Designing a nanobody against PqqD

The target is the bacterial coenzyme PQQ synthesis protein D (PqqD): MSQFSLEQKILTAPNVLAQDLAGESVLLNIKTEQYFSLDDIGTRMWQTLIEKDSIQSAIDALQVEYQVEPELLQKDVKNLIEELLANELVEVSNS

The starting nanobody, numbered sequentially along its chain, is: EVQLVESGGGLVQPGGSLRLSCAASGFTFELFVIAWFRQAPGKEREGVSGIWTLADKTYYADSVKGRFTISSDNAKNTVYLQMNSLRPEDTAVYYCARDYRSGRVTLDESRYRYWGKGTLVTVSS

In silico complex, binder last:
């Protein structure tokens, strides 16, 4: 709960390279030399988080795109953010 | 569509060997962790071994270290589990699974979204 709020923005961390492979993604943190791979759904969530001005606006956009229970979507997005933060692939910023 | 098809199960005596295969399709093979899980009758499914070709990493449950070897043939999109020195407690249905996003090799079942149907291994005298 202490890592972020839904009004905050997600930014790609410095020193991260990303490549899309047929709708799946690989991220490389070149500082830590660690890979992180995303399936097609995770790729869309990550892209939307980076594109939107806040986590909440990313969730709203994903809700339009996916027919899924709103509470499940919010939980899935929050879990992804936590994993990306833990791997130093994103940063949280005040919008 | 992601597909995982296990083969190579059978009946073997204690101390014997088997090699299981998992043929994978429908995704970029090297990007994701592929792992073996097993479930003995009346028991919870447990992780056995995993491989992540992209990061050149493998992992083994303590109960199988030194006896089982995981490997891959990337040209055939196939993962192998070589099982040596088999014991009656290795009797189980063995499942091949792929995680949905990977930052490390883990045997935490909750990280695996795609599952094969399993292949039965019976170790009995």
């Amino acid at each position: 709960m202490s890592q972020f709020s839904l009004e905050q923005k997600i930014l790609t961390a410095p020193n991260v390279l990303a490549q899309d492979l047929a709708g799946e993604s690989v991220l490389l943190n070149i500082k830590t030399e660690q890979y992180f791979s995303l399936d097609d759904i995770g790729t869309r969530m990550w892209q939307t988080l980076i594109e939107k001005d806040s986590i909440q606006s990313a969730i709203d956009a994903l809700q339009v795109e996916y027919q899924v229970e709103p509470e499940l979507l919010q939980k899935d997005v929050k879990n992804l953010i936590e994993e990306l933060l833990a791997n130093e692939l994103v940063e949280v910023s005040n919008s | 569509e992601v597909q995982l098809v296990e083969s190579g199960g059978g009946l073997v005596q204690p101390g014997g060997s088997l090699r299981l295969s998992c043929a994978a399709s429908g995704f970029t093979f090297e990007l994701f962790v592929i792992a073996w899980f097993r479930q003995a009758p009346g028991k919870e499914r447990e992780g056995v071994s995993g491989i992540w070709t992209l990061a050149d990493k493998t992992y083994y449950a303590d109960s199988v270290k030194g006896r089982f070897t995981i490997s891959s043939d990337n040209a055939k999109n196939t993962v192998y589990l070589q099982m040596n020195s088999l014991r009656p407690e290795d009797t189980a249905v063995y499942y091949c699974a792929r995680d949905y996003r990977s930052g490390r090799v883990t045997l935490d079942e909750s990280r695996y979204r795609y599952w094969g149907k399993g292949t039965l291994v019976t170790v009995s005298s």

Every structure and binding outcome here is computed, and none has been measured.

What happens when the binder's CDR1 takes F27N and F32R together? Predicted binding is greatly reduced. F27 only grazes the target's E24, whereas F32 lies against E24, S37, L38 and D39. Arginine might seem suited to those acidic neighbours, yet the variant has no reliable placement on the target. With both mutations present, neither can be singled out.

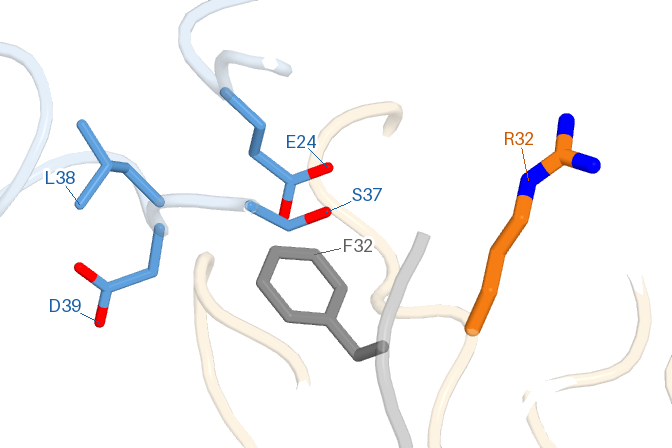
F32R is overlaid on the earlier pose by E24, S37, L38 and D39, with the old side chain gray, the new one orange and target residues blue. The close-ups each come from a single predicted structure, whose polar contacts are dashed; the text goes by what most predictions agree on, which may be fewer bonds.

How does F32L fare alone? It sharply reduces predicted binding, leaving the complex uncertain. Leucine keeps the position hydrophobic but gives up the broad, flat ring that meets the target from E24 across to D39. This suggests that shape matters here as well as greasiness.

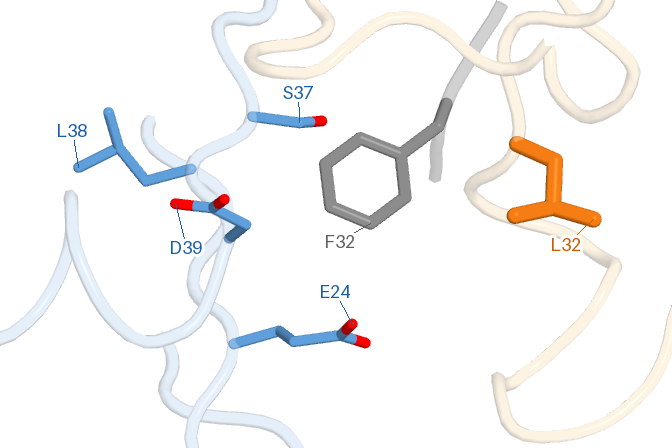
F32L is overlaid on the earlier pose near target E24, S37, L38 and D39.

What about K57R in CDR2 with R98Y in CDR3? Predicted binding is greatly reduced, and no dependable pose emerges. The binder's K57 hardly reaches the target's Q34, and arginine preserves its charge. R98 forms a salt bridge with the target's E24 that neutral tyrosine cannot make, so it is the likelier cause, though the pair does not prove it.

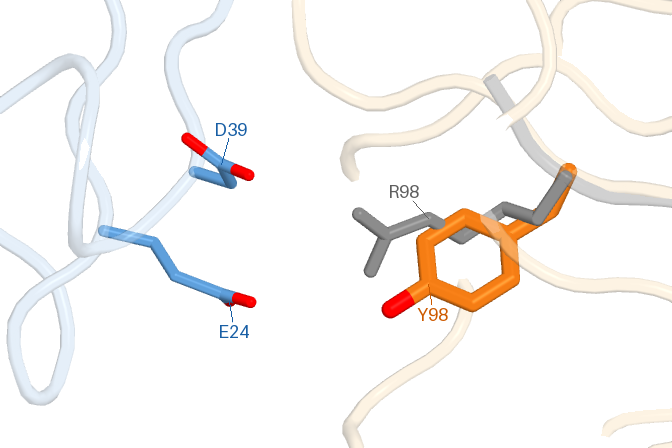
R98Y is shown on the earlier pose with target E24 and D39.

What does L31D do in CDR1? The variant is predicted to bind far less well, and its position on the target is unresolved. L31 rests against the target's L21 while its backbone hydrogen-bonds to S37. Aspartate would put a negative charge beside that leucine and near the acidic E24, a plausible mismatch.

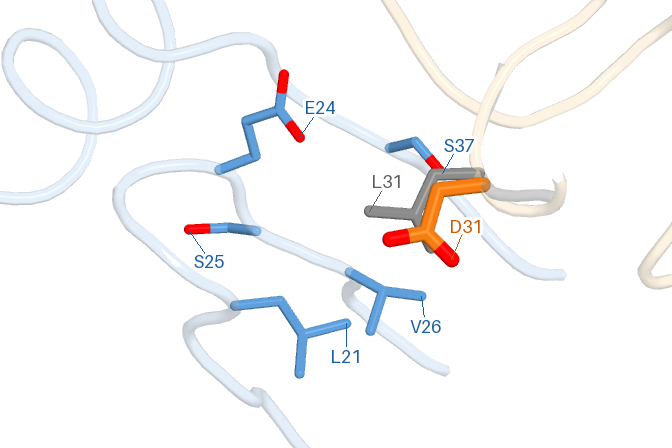
L31D is overlaid on the earlier pose among target L21, E24, S25, V26 and S37.

How does CDR3 respond to S102I? Predicted binding is reduced. Isoleucine keeps the backbone-to-backbone hydrogen bond that serine makes with the target's S37, but elsewhere the binder's R98 loses its salt bridge to E24. The bulkier, branched side chain may shift the loop enough to disturb that pairing.

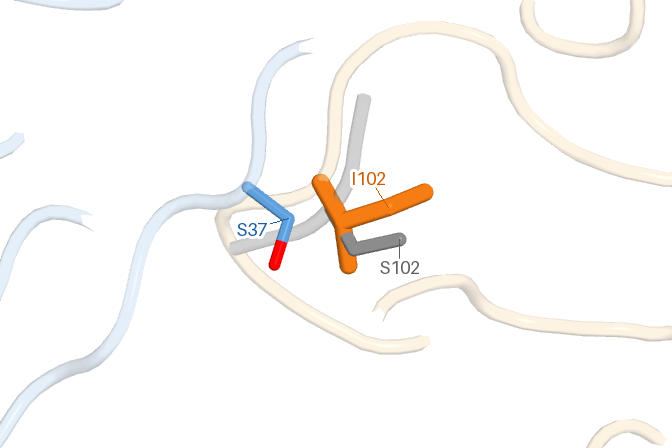
S102I is shown beside target S37.

What follows from combining L54T in CDR2 with R98S? A large reduction in predicted binding follows, with no trustworthy pose. L54 lies against the target's Y35, and threonine offers that ring less hydrophobic surface. Serine at 98 removes the charge that pairs with E24. Either loss could be responsible.

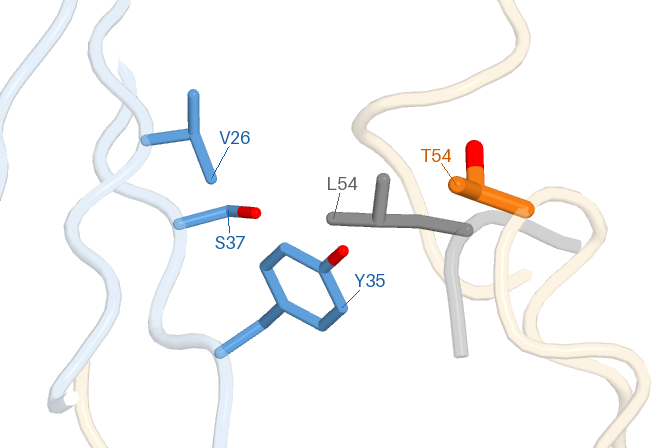
L54T is placed on the earlier pose near target V26, Y35 and S37.

What if L31S is paired with L54I? Predicted binding is improved, and this variant becomes the working design. S31 gives up the contact with the target's L21 but keeps the backbone hydrogen bond to S37, while I54 meets Y35 as leucine did. The binder's Y100 also gains close contact with D39. A small neutral residue at 31 may let the loops settle, although the mutations share the credit. Since serine is accepted, the earlier trouble with aspartate probably reflects its charge more than the loss of leucine.

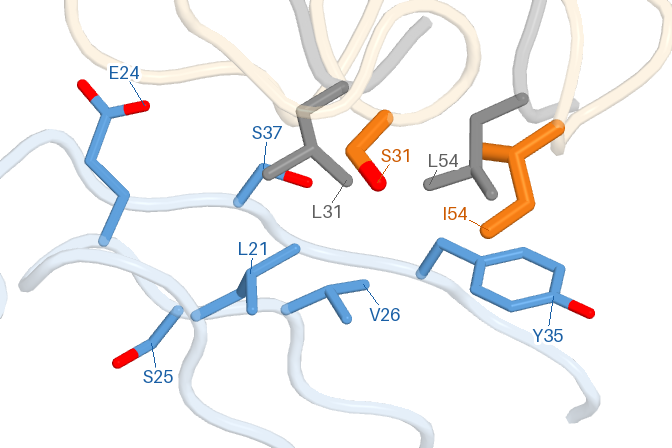
L31S and L54I are shown with target L21, E24, S25, V26, Y35 and S37.

What is the effect of A55R in CDR2? It reduces predicted binding. Alanine scarcely touches the target's Y35, whereas arginine lies against that ring and hydrogen-bonds to the backbone of E33. The contacts do not explain the decline, a reminder that extra interactions need not make a better design.

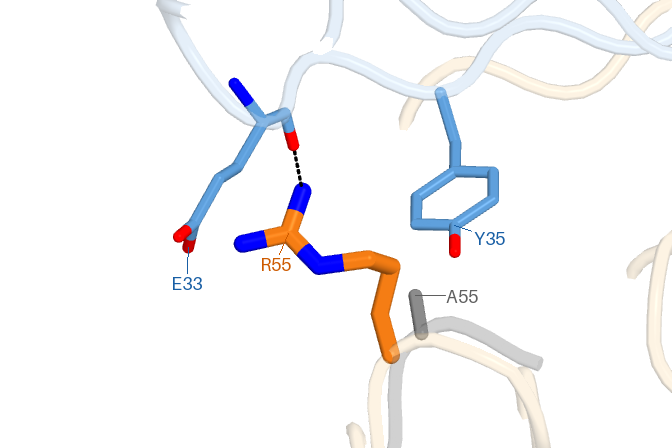
A55R is shown with target E33 and Y35.

How do I54T and the CDR3 mutation Y114E fare together? Predicted binding is much reduced, and the docking becomes uncertain. Threonine again trims the hydrophobic surface facing the target's Y35. The binder's Y114 only brushes E24, D39 and D40, but glutamate there would bring negative charge to an acidic patch. Repulsion and poorer packing are both possible causes.

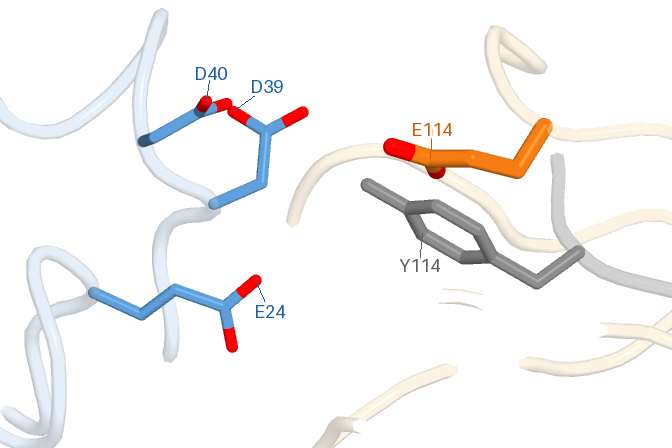
Y114E is shown near target E24, D39 and D40.

What comes of S102Y and R111L, both in CDR3? The pair greatly reduces predicted binding and yields no credible arrangement of the complex. Tyrosine adds bulk where S102 holds its backbone against the target's S37. Leucine cannot replace the salt bridge from R111 to E83, on a target helix. Their separate effects are unknown.

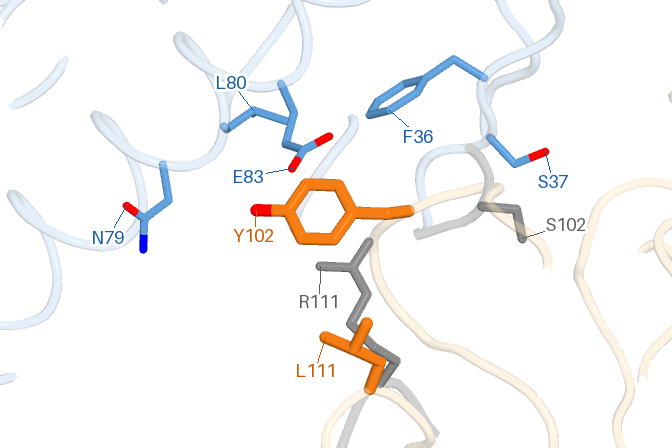
S102Y and R111L are shown with target F36, S37, N79, L80 and E83.

What does F27Y do by itself? Predicted binding is sharply reduced, with no well-defined pose. The mutation adds just a hydroxyl to a ring that has only marginal contact with the target's E24, so the interface offers little explanation. F27 may instead support the shape of CDR1, in a setting that disfavors a polar group.

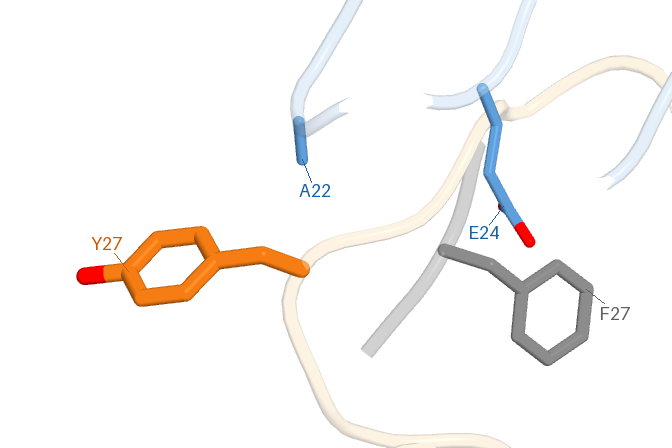
F27Y is overlaid on the earlier pose near target A22 and E24.

And R98S on its own? Here too predicted binding is greatly reduced, and the binder cannot be placed reliably. Serine has neither the reach nor the charge to pair with the target's E24. This isolates the importance of R98, and suggests that losing it could account for both earlier variants that replaced it.

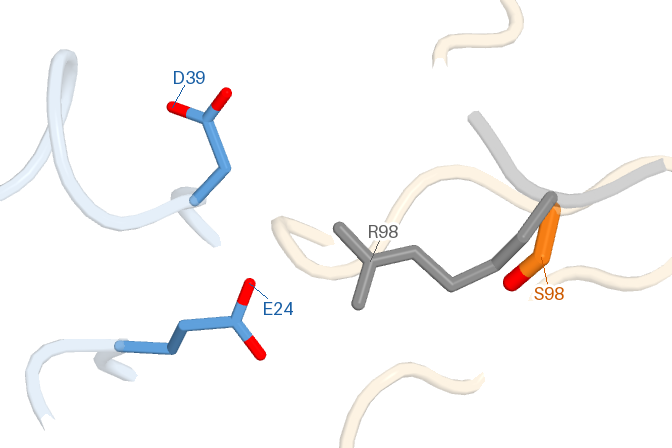
R98S is set on the earlier pose with target E24 and D39.

How does position 54 take I54F? The computed result is a large reduction in binding, without a dependable pose. Isoleucine sits against the target's Y35, and although aromatic rings often pair well, phenylalanine is larger and more rigid. The space beside Y35 seems better suited to a medium aliphatic side chain.

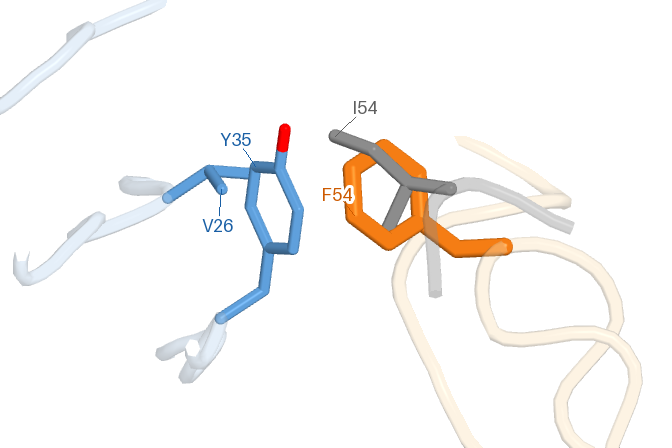
I54F is shown with target V26 and Y35.

What happens with F32N? Predicted binding is greatly reduced and the pose is left in doubt. Asparagine could offer hydrogen bonds, but it is too small to cover the target's E24, S37, L38 and D39 as phenylalanine does. As with leucine, the missing ring is the likely problem.

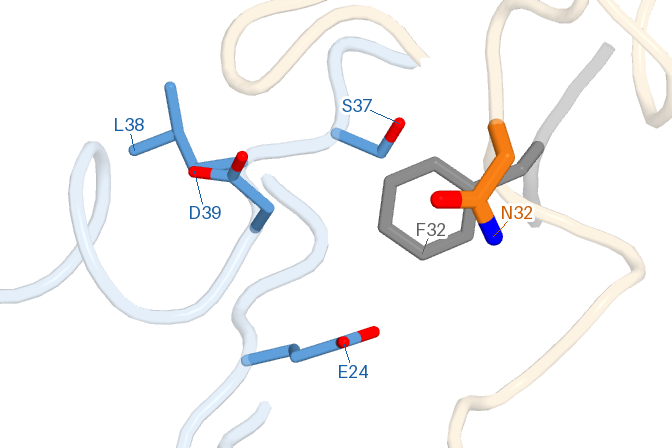
F32N is shown among target E24, S37, L38 and D39.

What if F27Y is joined by R111Y? The combination leaves predicted binding much reduced, with no convincing placement. Tyrosine at 111 removes the charge that pairs with the target's E83. However, F27Y, at the fringe near E24, already causes a large drop alone, so this variant says little about R111.

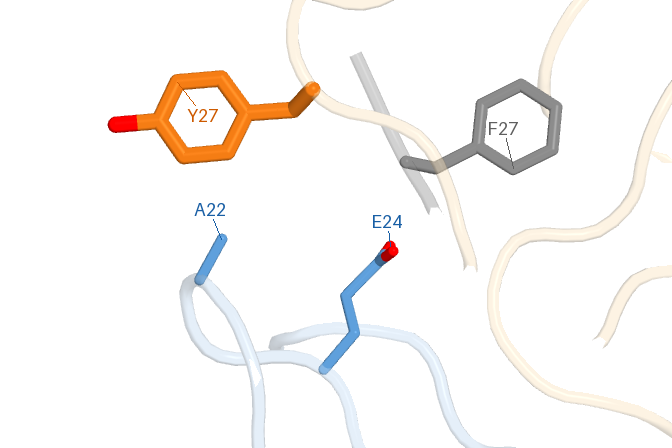
F27Y is laid onto the earlier pose beside target A22 and E24.

What does T28Y bring to CDR1? It improves predicted binding and joins the working design. T28 hydrogen-bonds to the target's E24 in the starting design, but by this stage it makes only a glancing contact with L21. Tyrosine rests firmly against that leucine, plausibly covering hydrophobic surface that the binder's L31 once covered.

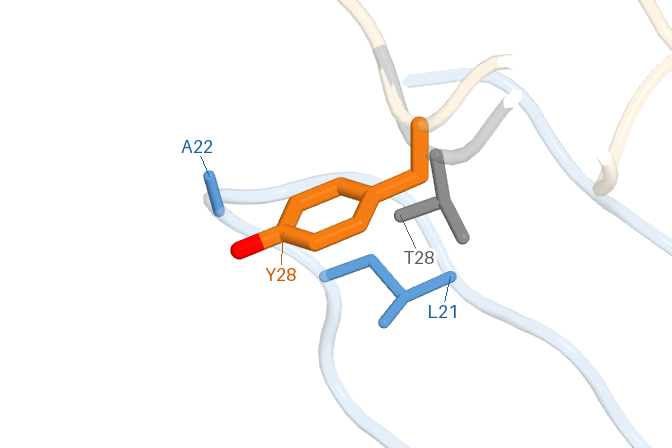
T28Y is shown with target L21 and A22.

How does G103S in CDR3 turn out? Predicted binding is improved, so the working design takes this mutation too. Glycine merely skims the target's Y35 and F36, while serine makes close contact with F36. The small side chain may fill a gap, and replacing glycine may also steady the loop.

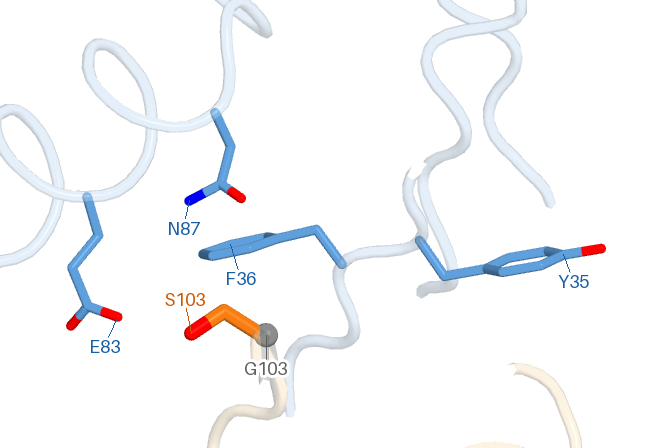
G103S is shown with target Y35, F36, E83 and N87.

What about restoring leucine with I54L? Predicted binding is essentially unchanged, and the working design keeps isoleucine. Leucine retains the contact with the target's Y35 and adds one with V26, to no evident benefit. The two residues appear interchangeable here, which hints that L31S drove the earlier paired gain.

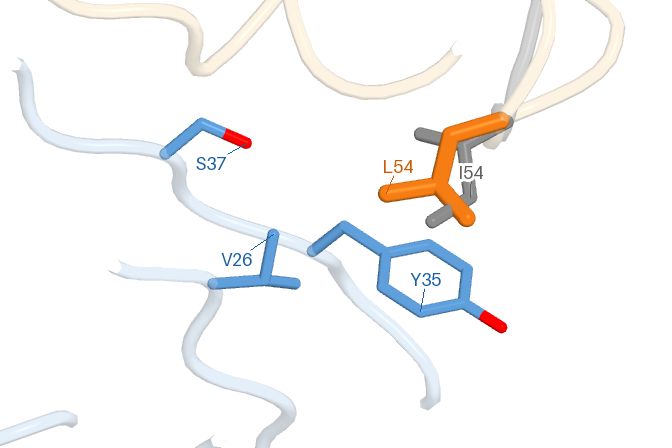
I54L is shown with target V26, Y35 and S37.

What results from F32Y together with R111F? Predicted binding is greatly reduced. Y32 stays against the target's E24, L38 and D39 and adds hydrogen bonds to E24 and the L38 backbone, but no longer lies against S37. F111 hardly meets E83, so that salt bridge is gone. The binder also loses the R98 bridge to E24 and the close packing of Y100 against D39. The new hydroxyl may compete with R98 for E24, though the two mutations cannot be separated.

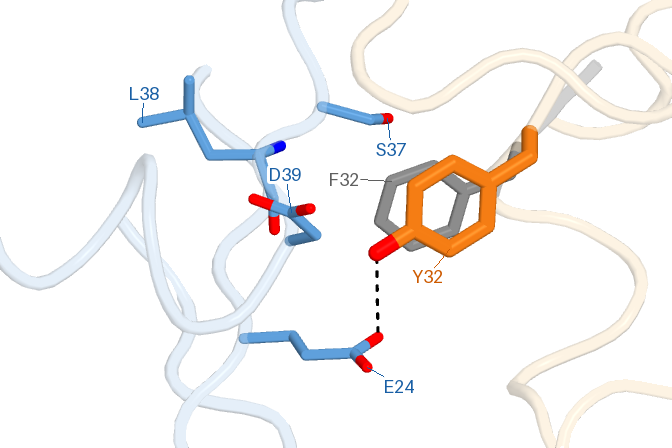
F32Y is shown among target E24, S37, L38 and D39.

The best design overall carries T28Y, L31S, L54I and G103S, has a confidently modelled interface, and is predicted to bind far better than the start: EVQLVESGGGLVQPGGSLRLSCAASGFYFESFVIAWFRQAPGKEREGVSGIWTIADKTYYADSVKGRFTISSDNAKNTVYLQMNSLRPEDTAVYYCARDYRSSRVTLDESRYRYWGKGTLVTVSS

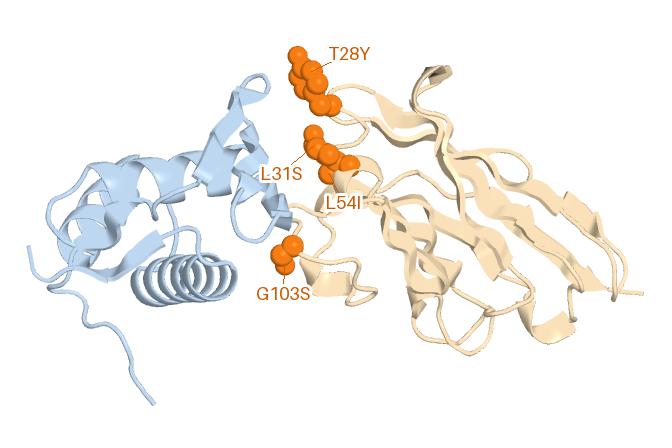
The final complex has the target in pale blue, the binder in pale orange and the side chains that differ from the start as orange spheres.

The predictions favor a binder that meets this target's acidic residues with arginines: R98 for E24, R113 for D39, and R101 and R111 for E83. The evidence is strongest for R98, since R111 is changed only alongside other mutations and the others are untested. Backbone hydrogen bonds run from the binder's S31 and S102 to the target's S37, and from Y100 to D39. Small, neutral side chains are favored at 31 and 102.

Around these polar contacts, the predictions favor closely fitted packing. The binder's F32 covers the patch formed by E24, S37, L38 and D39, and Y28 covers L21. W52 and either isoleucine or leucine at 54 meet the target's Y35. S103 rests against F36, while the long side chain of R101 lies along F36, L38 and L80.

The predictions argue against replacing the binder's F27, F32 or R98, against an aromatic ring at 54, and against arginine at 55 or added bulk at 102. Negative charge near the target's acidic patch also looks unfavorable. A new contact appears most useful when it leaves the existing salt bridges and backbone bonds in place.